# Substitutions in a nanobody against an ATP-dependent zinc protease

An isoleucine sits on a strand of the target, a bacterial ATP-dependent zinc protease, and side chains from each CDR loop of the starting nanobody gather around it. All structures and binding changes described here are computed rather than measured.

Target sequence: MTGRKRQAGVELEAADLPVVGWREWVRLPDLCRPYIKAKIDTGARTSALHAHDMLIYTENGVEMVRFTIHPRQRNEEKAITITAPVIDHRHVRSSHGKTTFRPVILTTLELLGQRLPIELTLVGRHSMKFRMLIGRQALRGRFLVNTGESYLSGRLPRRTPAAREQSNTNIGEES

Starting binder: DVQLQASGGGSVQAGGSLRLSCVASQNNFENTPFGWYRQVPGSQRERVALITSTLALYAGSVEGRFTISRDNAKNSIYLQMNNLKPEDSAVYYCRAFADDSYWGQGTQVTVSS

That isoleucine is target Ile87. Numbering runs sequentially along each chain, without an antibody scheme. Each design is compared with the baseline, the best design so far.

## Design 1: L50R+D99S

Problem: Classify L50R+D99S, in CDR2 and CDR3, as affinity-enhancing, affinity-reducing or neutral.

Solution: Predicted to be affinity-enhancing; this becomes the baseline. Leu50 lies against target Ile87 and Leu106, whereas Arg50 keeps Ile87 and forms a salt bridge with target Glu119. Ser99 still touches target Thr58 but loses Asp99's backbone hydrogen bond to target Gly61. Binder Arg47 gains a salt bridge with target Asp88. This comparison alone cannot credit either substitution.

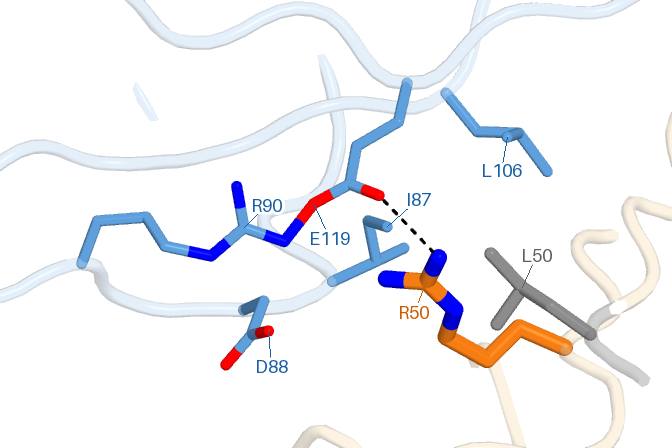
L50R near target Ile87, Leu106 and Glu119, with the old side chain gray, the new one orange and target residues blue. The close-ups each come from a single predicted structure, whose polar contacts are dashed; a bond that most other predictions lack is treated as absent in the text.

## Design 2: R50Y

Problem: Characterise the binding outcome of R50Y.

Solution: Predicted binding is greatly impaired. The binder docks differently, and Tyr50 meets target Pro85 in place of Ile87 and Glu119. A neutral ring cannot replace the salt bridge, and its bulk may also fit poorly.

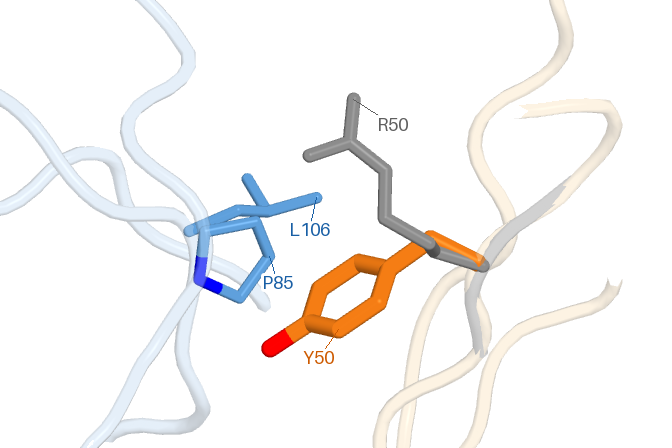
R50Y with target Pro85 and Leu106, the old binder superimposed on the new pose.

## Design 3: L55V

Problem: True or false: L55V, in CDR2, changes binding very little.

Solution: False; modelled binding deteriorates. Val55 keeps leucine's contacts with target Leu106 and Thr107 and adds Pro117, so the contacts do not explain the decline. The shorter, beta-branched side chain may sit less snugly.

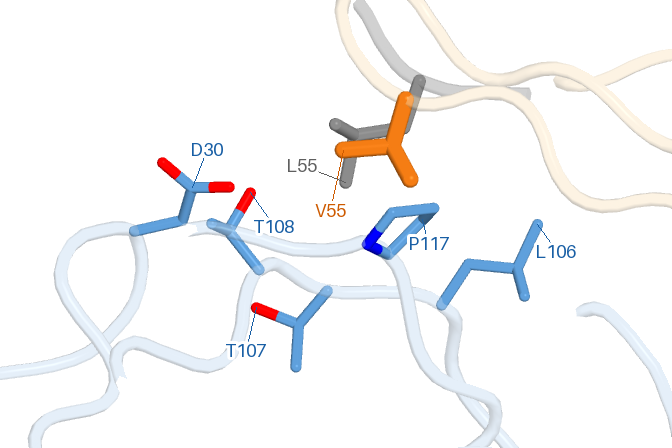
L55V beside target Leu106, Thr107 and Pro117.

## Design 4: F97T

Problem: How would binding shift if CDR3 took on F97T?

Solution: It is predicted to stay about the same, and the baseline stands. Thr97 touches target Ile87 as Phe97 does, although binder Pro33 loses target Pro85 and binder Ser99 loses target Thr58. The aromatic ring appears dispensable.

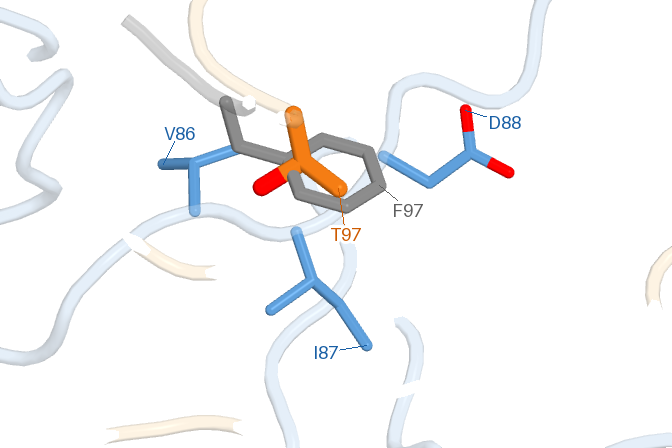
F97T beside target Val86, Ile87 and Asp88.

## Design 5: L55K

Problem: Does L55K enhance affinity, reduce it or leave it alone?

Solution: It sharply reduces predicted affinity. Leu55 rests on target Leu106 and Thr107, but the lysine variant has no reliable docking position. A long, charged side chain probably suits this largely nonpolar patch poorly.

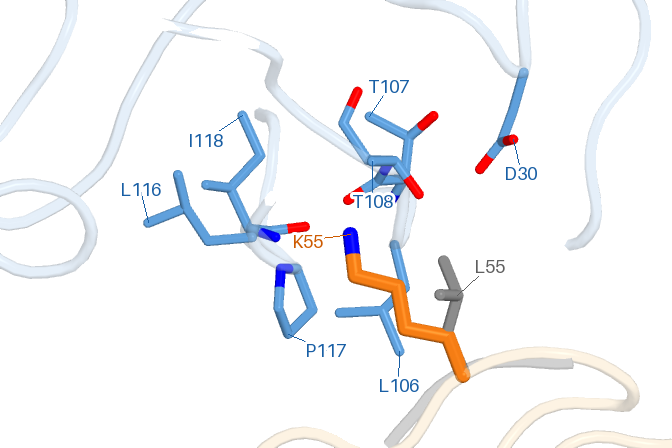
L55K superimposed on the earlier pose, near target Leu106, Thr107 and Pro117.

## Design 6: S99D

Problem: Characterise the effect of S99D on binding.

Solution: Computed binding improves, giving a new baseline. Asp99 gives up serine's contact with target Thr58 and restores the backbone hydrogen bond to target Gly61. Binder Ala98 also pairs its backbone with that of target Glu63. Since these are main-chain bonds, aspartate may help indirectly by shaping CDR3. Only L50R now differs from the start, so it accounts for the gain so far.

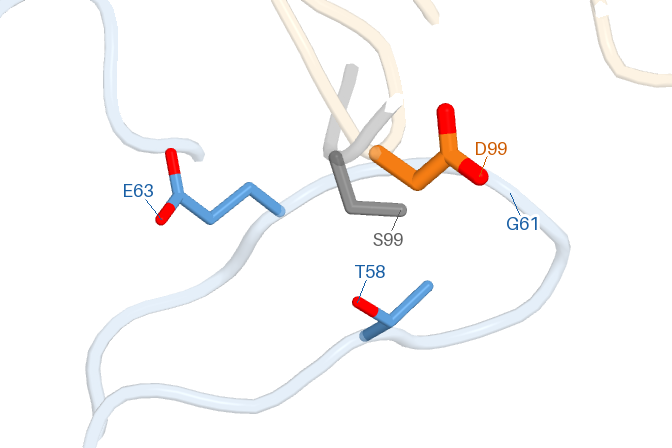
S99D near target Thr58, Gly61 and Glu63.

## Design 7: N28T

Problem: True or false: N28T, in CDR1, makes little difference to binding.

Solution: False; predicted binding deteriorates badly. Asn28 nestles against target Asn60 and hydrogen-bonds to its backbone, while Thr28 only grazes it. Binder Gln26 also loses its bond to the backbone of target Gly61. Threonine probably lacks the reach and geometry that let the amide hold this target loop.

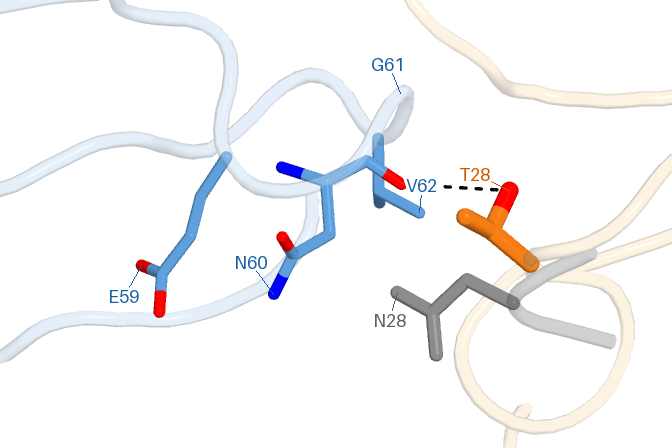
N28T beside target Asn60, Gly61 and Val62.

## Design 8: F97K

Problem: Which way would F97K move binding, if at all?

Solution: It is expected to strengthen, and this design becomes the baseline. Lys97 keeps phenylalanine's contact with target Ile87, adds Val86 and forms a salt bridge with target Glu63. Binder Arg95 gains a hydrogen bond to the Ile87 backbone. Lysine's hydrocarbon stem seems to supply the packing, while its tip adds a charge that phenylalanine and threonine lack.

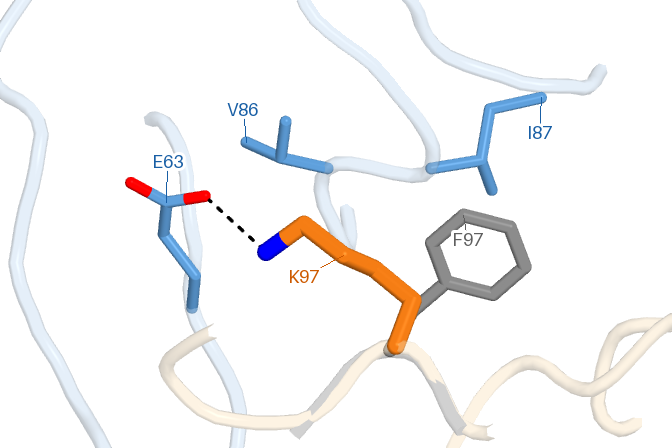
F97K with target Glu63, Val86 and Ile87.

## Design 9: R95V

Problem: Classify R95V, in CDR3, as affinity-enhancing, affinity-reducing or neutral.

Solution: Strongly affinity-reducing in the prediction. Arg95 bonds to the backbone of target Ile87, but Val95, short and without a side-chain donor, makes no lasting contact. The binder shifts, and its Gln26, Ala98 and Asp99 lose their hydrogen bonds to target Gly61 and Glu63. Arginine apparently steadies the whole arrangement.

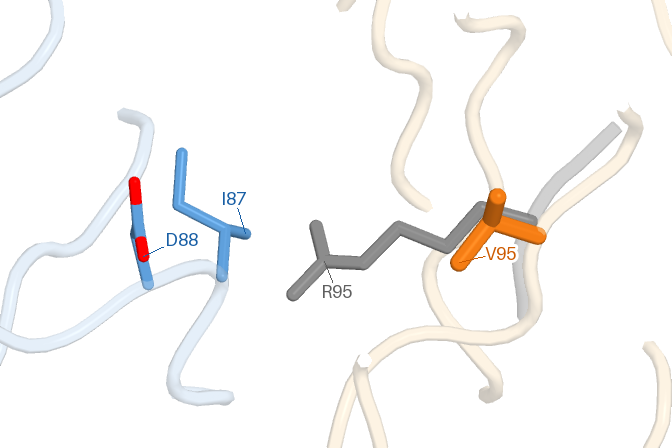
R95V near target Ile87 and Asp88.

## Design 10: Q26N+P33M

Problem: Characterise the binding outcome of Q26N+P33M, both in CDR1.

Solution: Modelled binding is impaired. Asn26, one methylene shorter than glutamine, loses the bond to the backbone of target Gly61. Met33 keeps proline's contact with target Ile87 but not Pro85, and binder Asn28 parts from target Val62. Either substitution could be responsible.

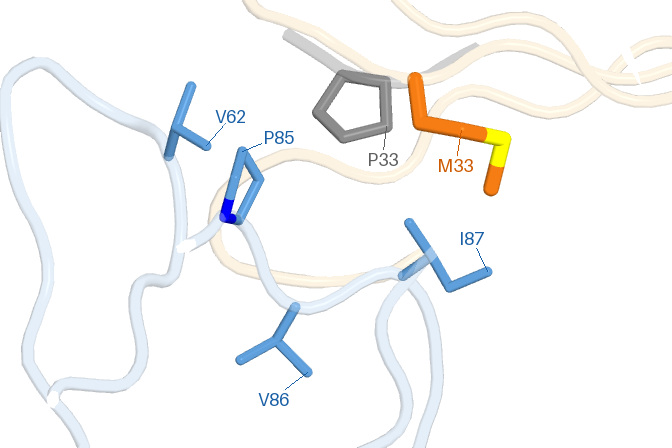
P33M near target Val62, Pro85 and Ile87.

## Design 11: N28G+A98L

Problem: True or false: N28G+A98L changes binding very little.

Solution: False; predicted binding falls steeply, and no credible complex emerges. Glycine removes the Asn28 side chain that engages target Asn60 and Val62. Leucine adds bulk where Ala98 pairs with the backbone of target Glu63. The two effects cannot be separated.

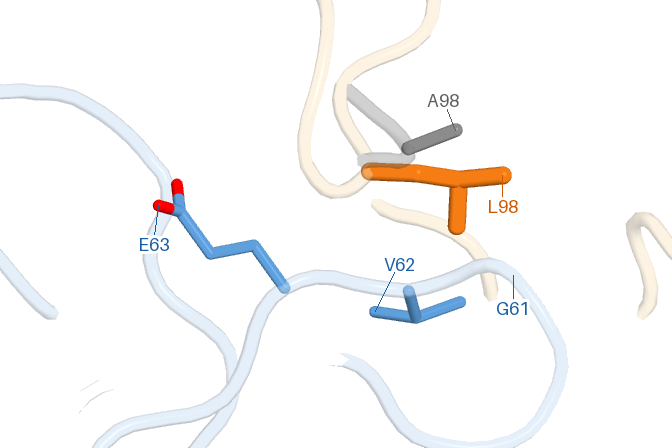
A98L superimposed on the earlier pose, near target Gly61, Val62 and Glu63.

## Design 12: P33Y

Problem: How would binding respond to P33Y?

Solution: It is predicted to weaken greatly. Pro33 fits against target Pro85 and Ile87, whereas the tyrosine variant cannot be placed with confidence. The large ring may crowd this spot, and losing proline may loosen CDR1.

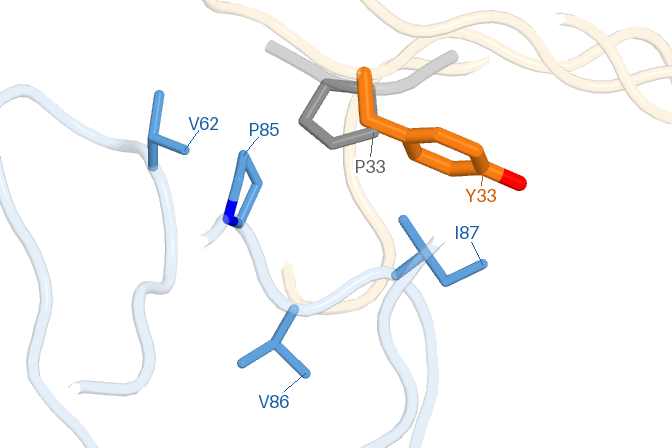
P33Y with target Pro85, Val86 and Ile87.

## Design 13: N28H+L55Y

Problem: Is N28H+L55Y affinity-enhancing, affinity-reducing or neutral?

Solution: Heavily affinity-reducing by computation, with the binding position left uncertain. Rings replace both the amide that bonds to target Asn60 and the leucine lying on target Leu106 and Thr107. Both positions are sensitive to single substitutions, so either could be the cause.

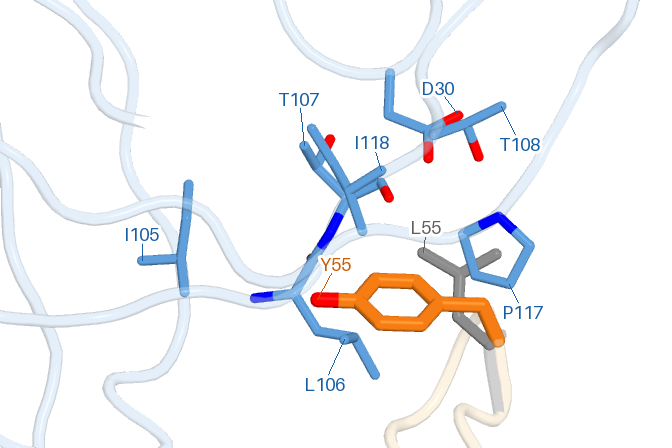
L55Y superimposed on the earlier pose, near target Leu106, Thr107 and Pro117.

## Design 14: R50K

Problem: Characterise the effect of R50K on binding.

Solution: Predicted binding is essentially unchanged, so the baseline keeps Arg50. Lys50 preserves the salt bridge with target Glu119, packs against that residue and adds a bridge to target Asp88, but approaches the similarly charged target Arg90. Binder Arg95 takes over from binder Arg47 in pairing with Asp88. Positive charge seems to matter more than which residue supplies it.

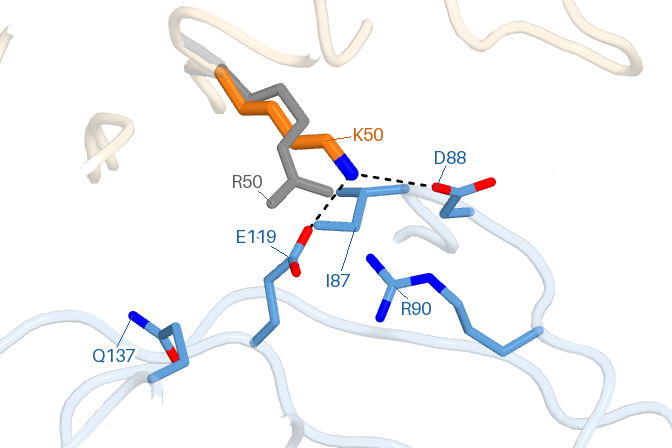
R50K among target Asp88, Arg90 and Glu119.

## Design 15: L55M

Problem: True or false: binding hardly changes with L55M.

Solution: False; computed binding deteriorates markedly. Met55 retains leucine's contacts with target Leu106 and Thr107 and extends to Thr108, while binder Gln26 loses its bond to target Gly61. The local contacts do not explain so large a drop. With valine also worse, leucine's shape seems to matter beyond its hydrophobicity.

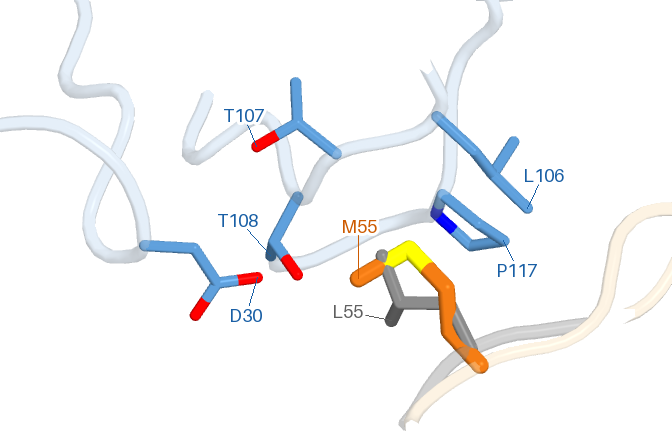
L55M beside target Leu106, Thr107 and Thr108.

## Design 16: R95K+A98Y

Problem: How would binding shift if CDR3 took on R95K+A98Y?

Solution: It is expected to weaken severely, and no dependable docking is found. Lysine keeps the charge but lacks the guanidinium group with which Arg95 bonds to the backbone of target Ile87. Tyrosine may obstruct the pairing of position 98 with target Glu63. Neither is tested alone.

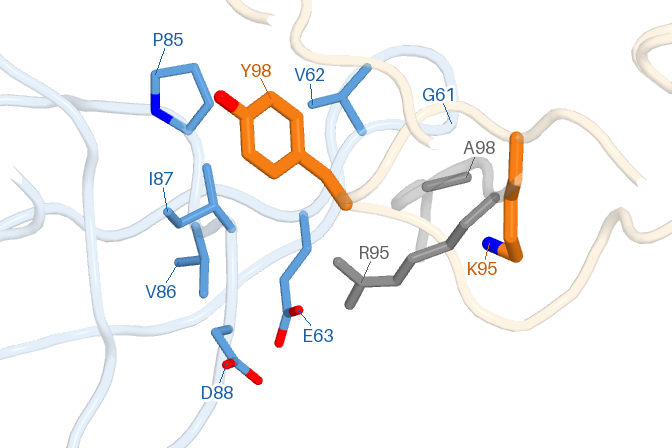
R95K+A98Y near target Glu63, Ile87 and Asp88.

## The overall best design

Design 8 is the best, differing from the start by L50R+F97K. It is predicted to bind far better than the starting nanobody, with a confidently modelled interface.

Final binder: DVQLQASGGGSVQAGGSLRLSCVASQNNFENTPFGWYRQVPGSQRERVARITSTLALYAGSVEGRFTISRDNAKNSIYLQMNNLKPEDSAVYYCRAKADDSYWGQGTQVTVSS

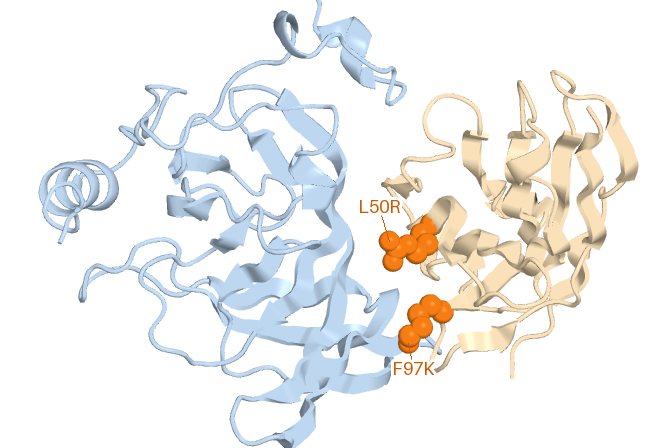
The final complex, with the target pale blue, the binder pale orange and the side chains that differ from the start as orange spheres.

## What this target wants from a binder

The predictions favor long, positive side chains facing the target's acids: arginine or lysine at binder position 50 for Glu119, and lysine at 97 for Glu63. In the framework, binder Arg47 pairs with target Asp88 and binder Glu63 with target Arg142, though neither is varied.

They also favor hydrogen bonds to the target's backbone. Binder Gln26 and Asn28 hold the loop at target Gly61 and Asn60, and binder Arg95 reaches target Ile87. Binder Ala98 and Asp99 pair through their main chains with target Glu63 and Gly61. The support for Gln26 and Ala98 is weaker, since they are only changed alongside other residues.

The nonpolar patches appear to need an exact fit: binder Pro33 on target Pro85 and Ile87, and binder Leu55 on target Leu106 and Thr107, with the unvaried binder Thr52 and Leu57 also covering Leu106.

The predictions argue against tyrosine at binder positions 33 and 50, against valine, lysine or methionine at 55, and against trading Asn28 or Arg95 for short, beta-branched residues.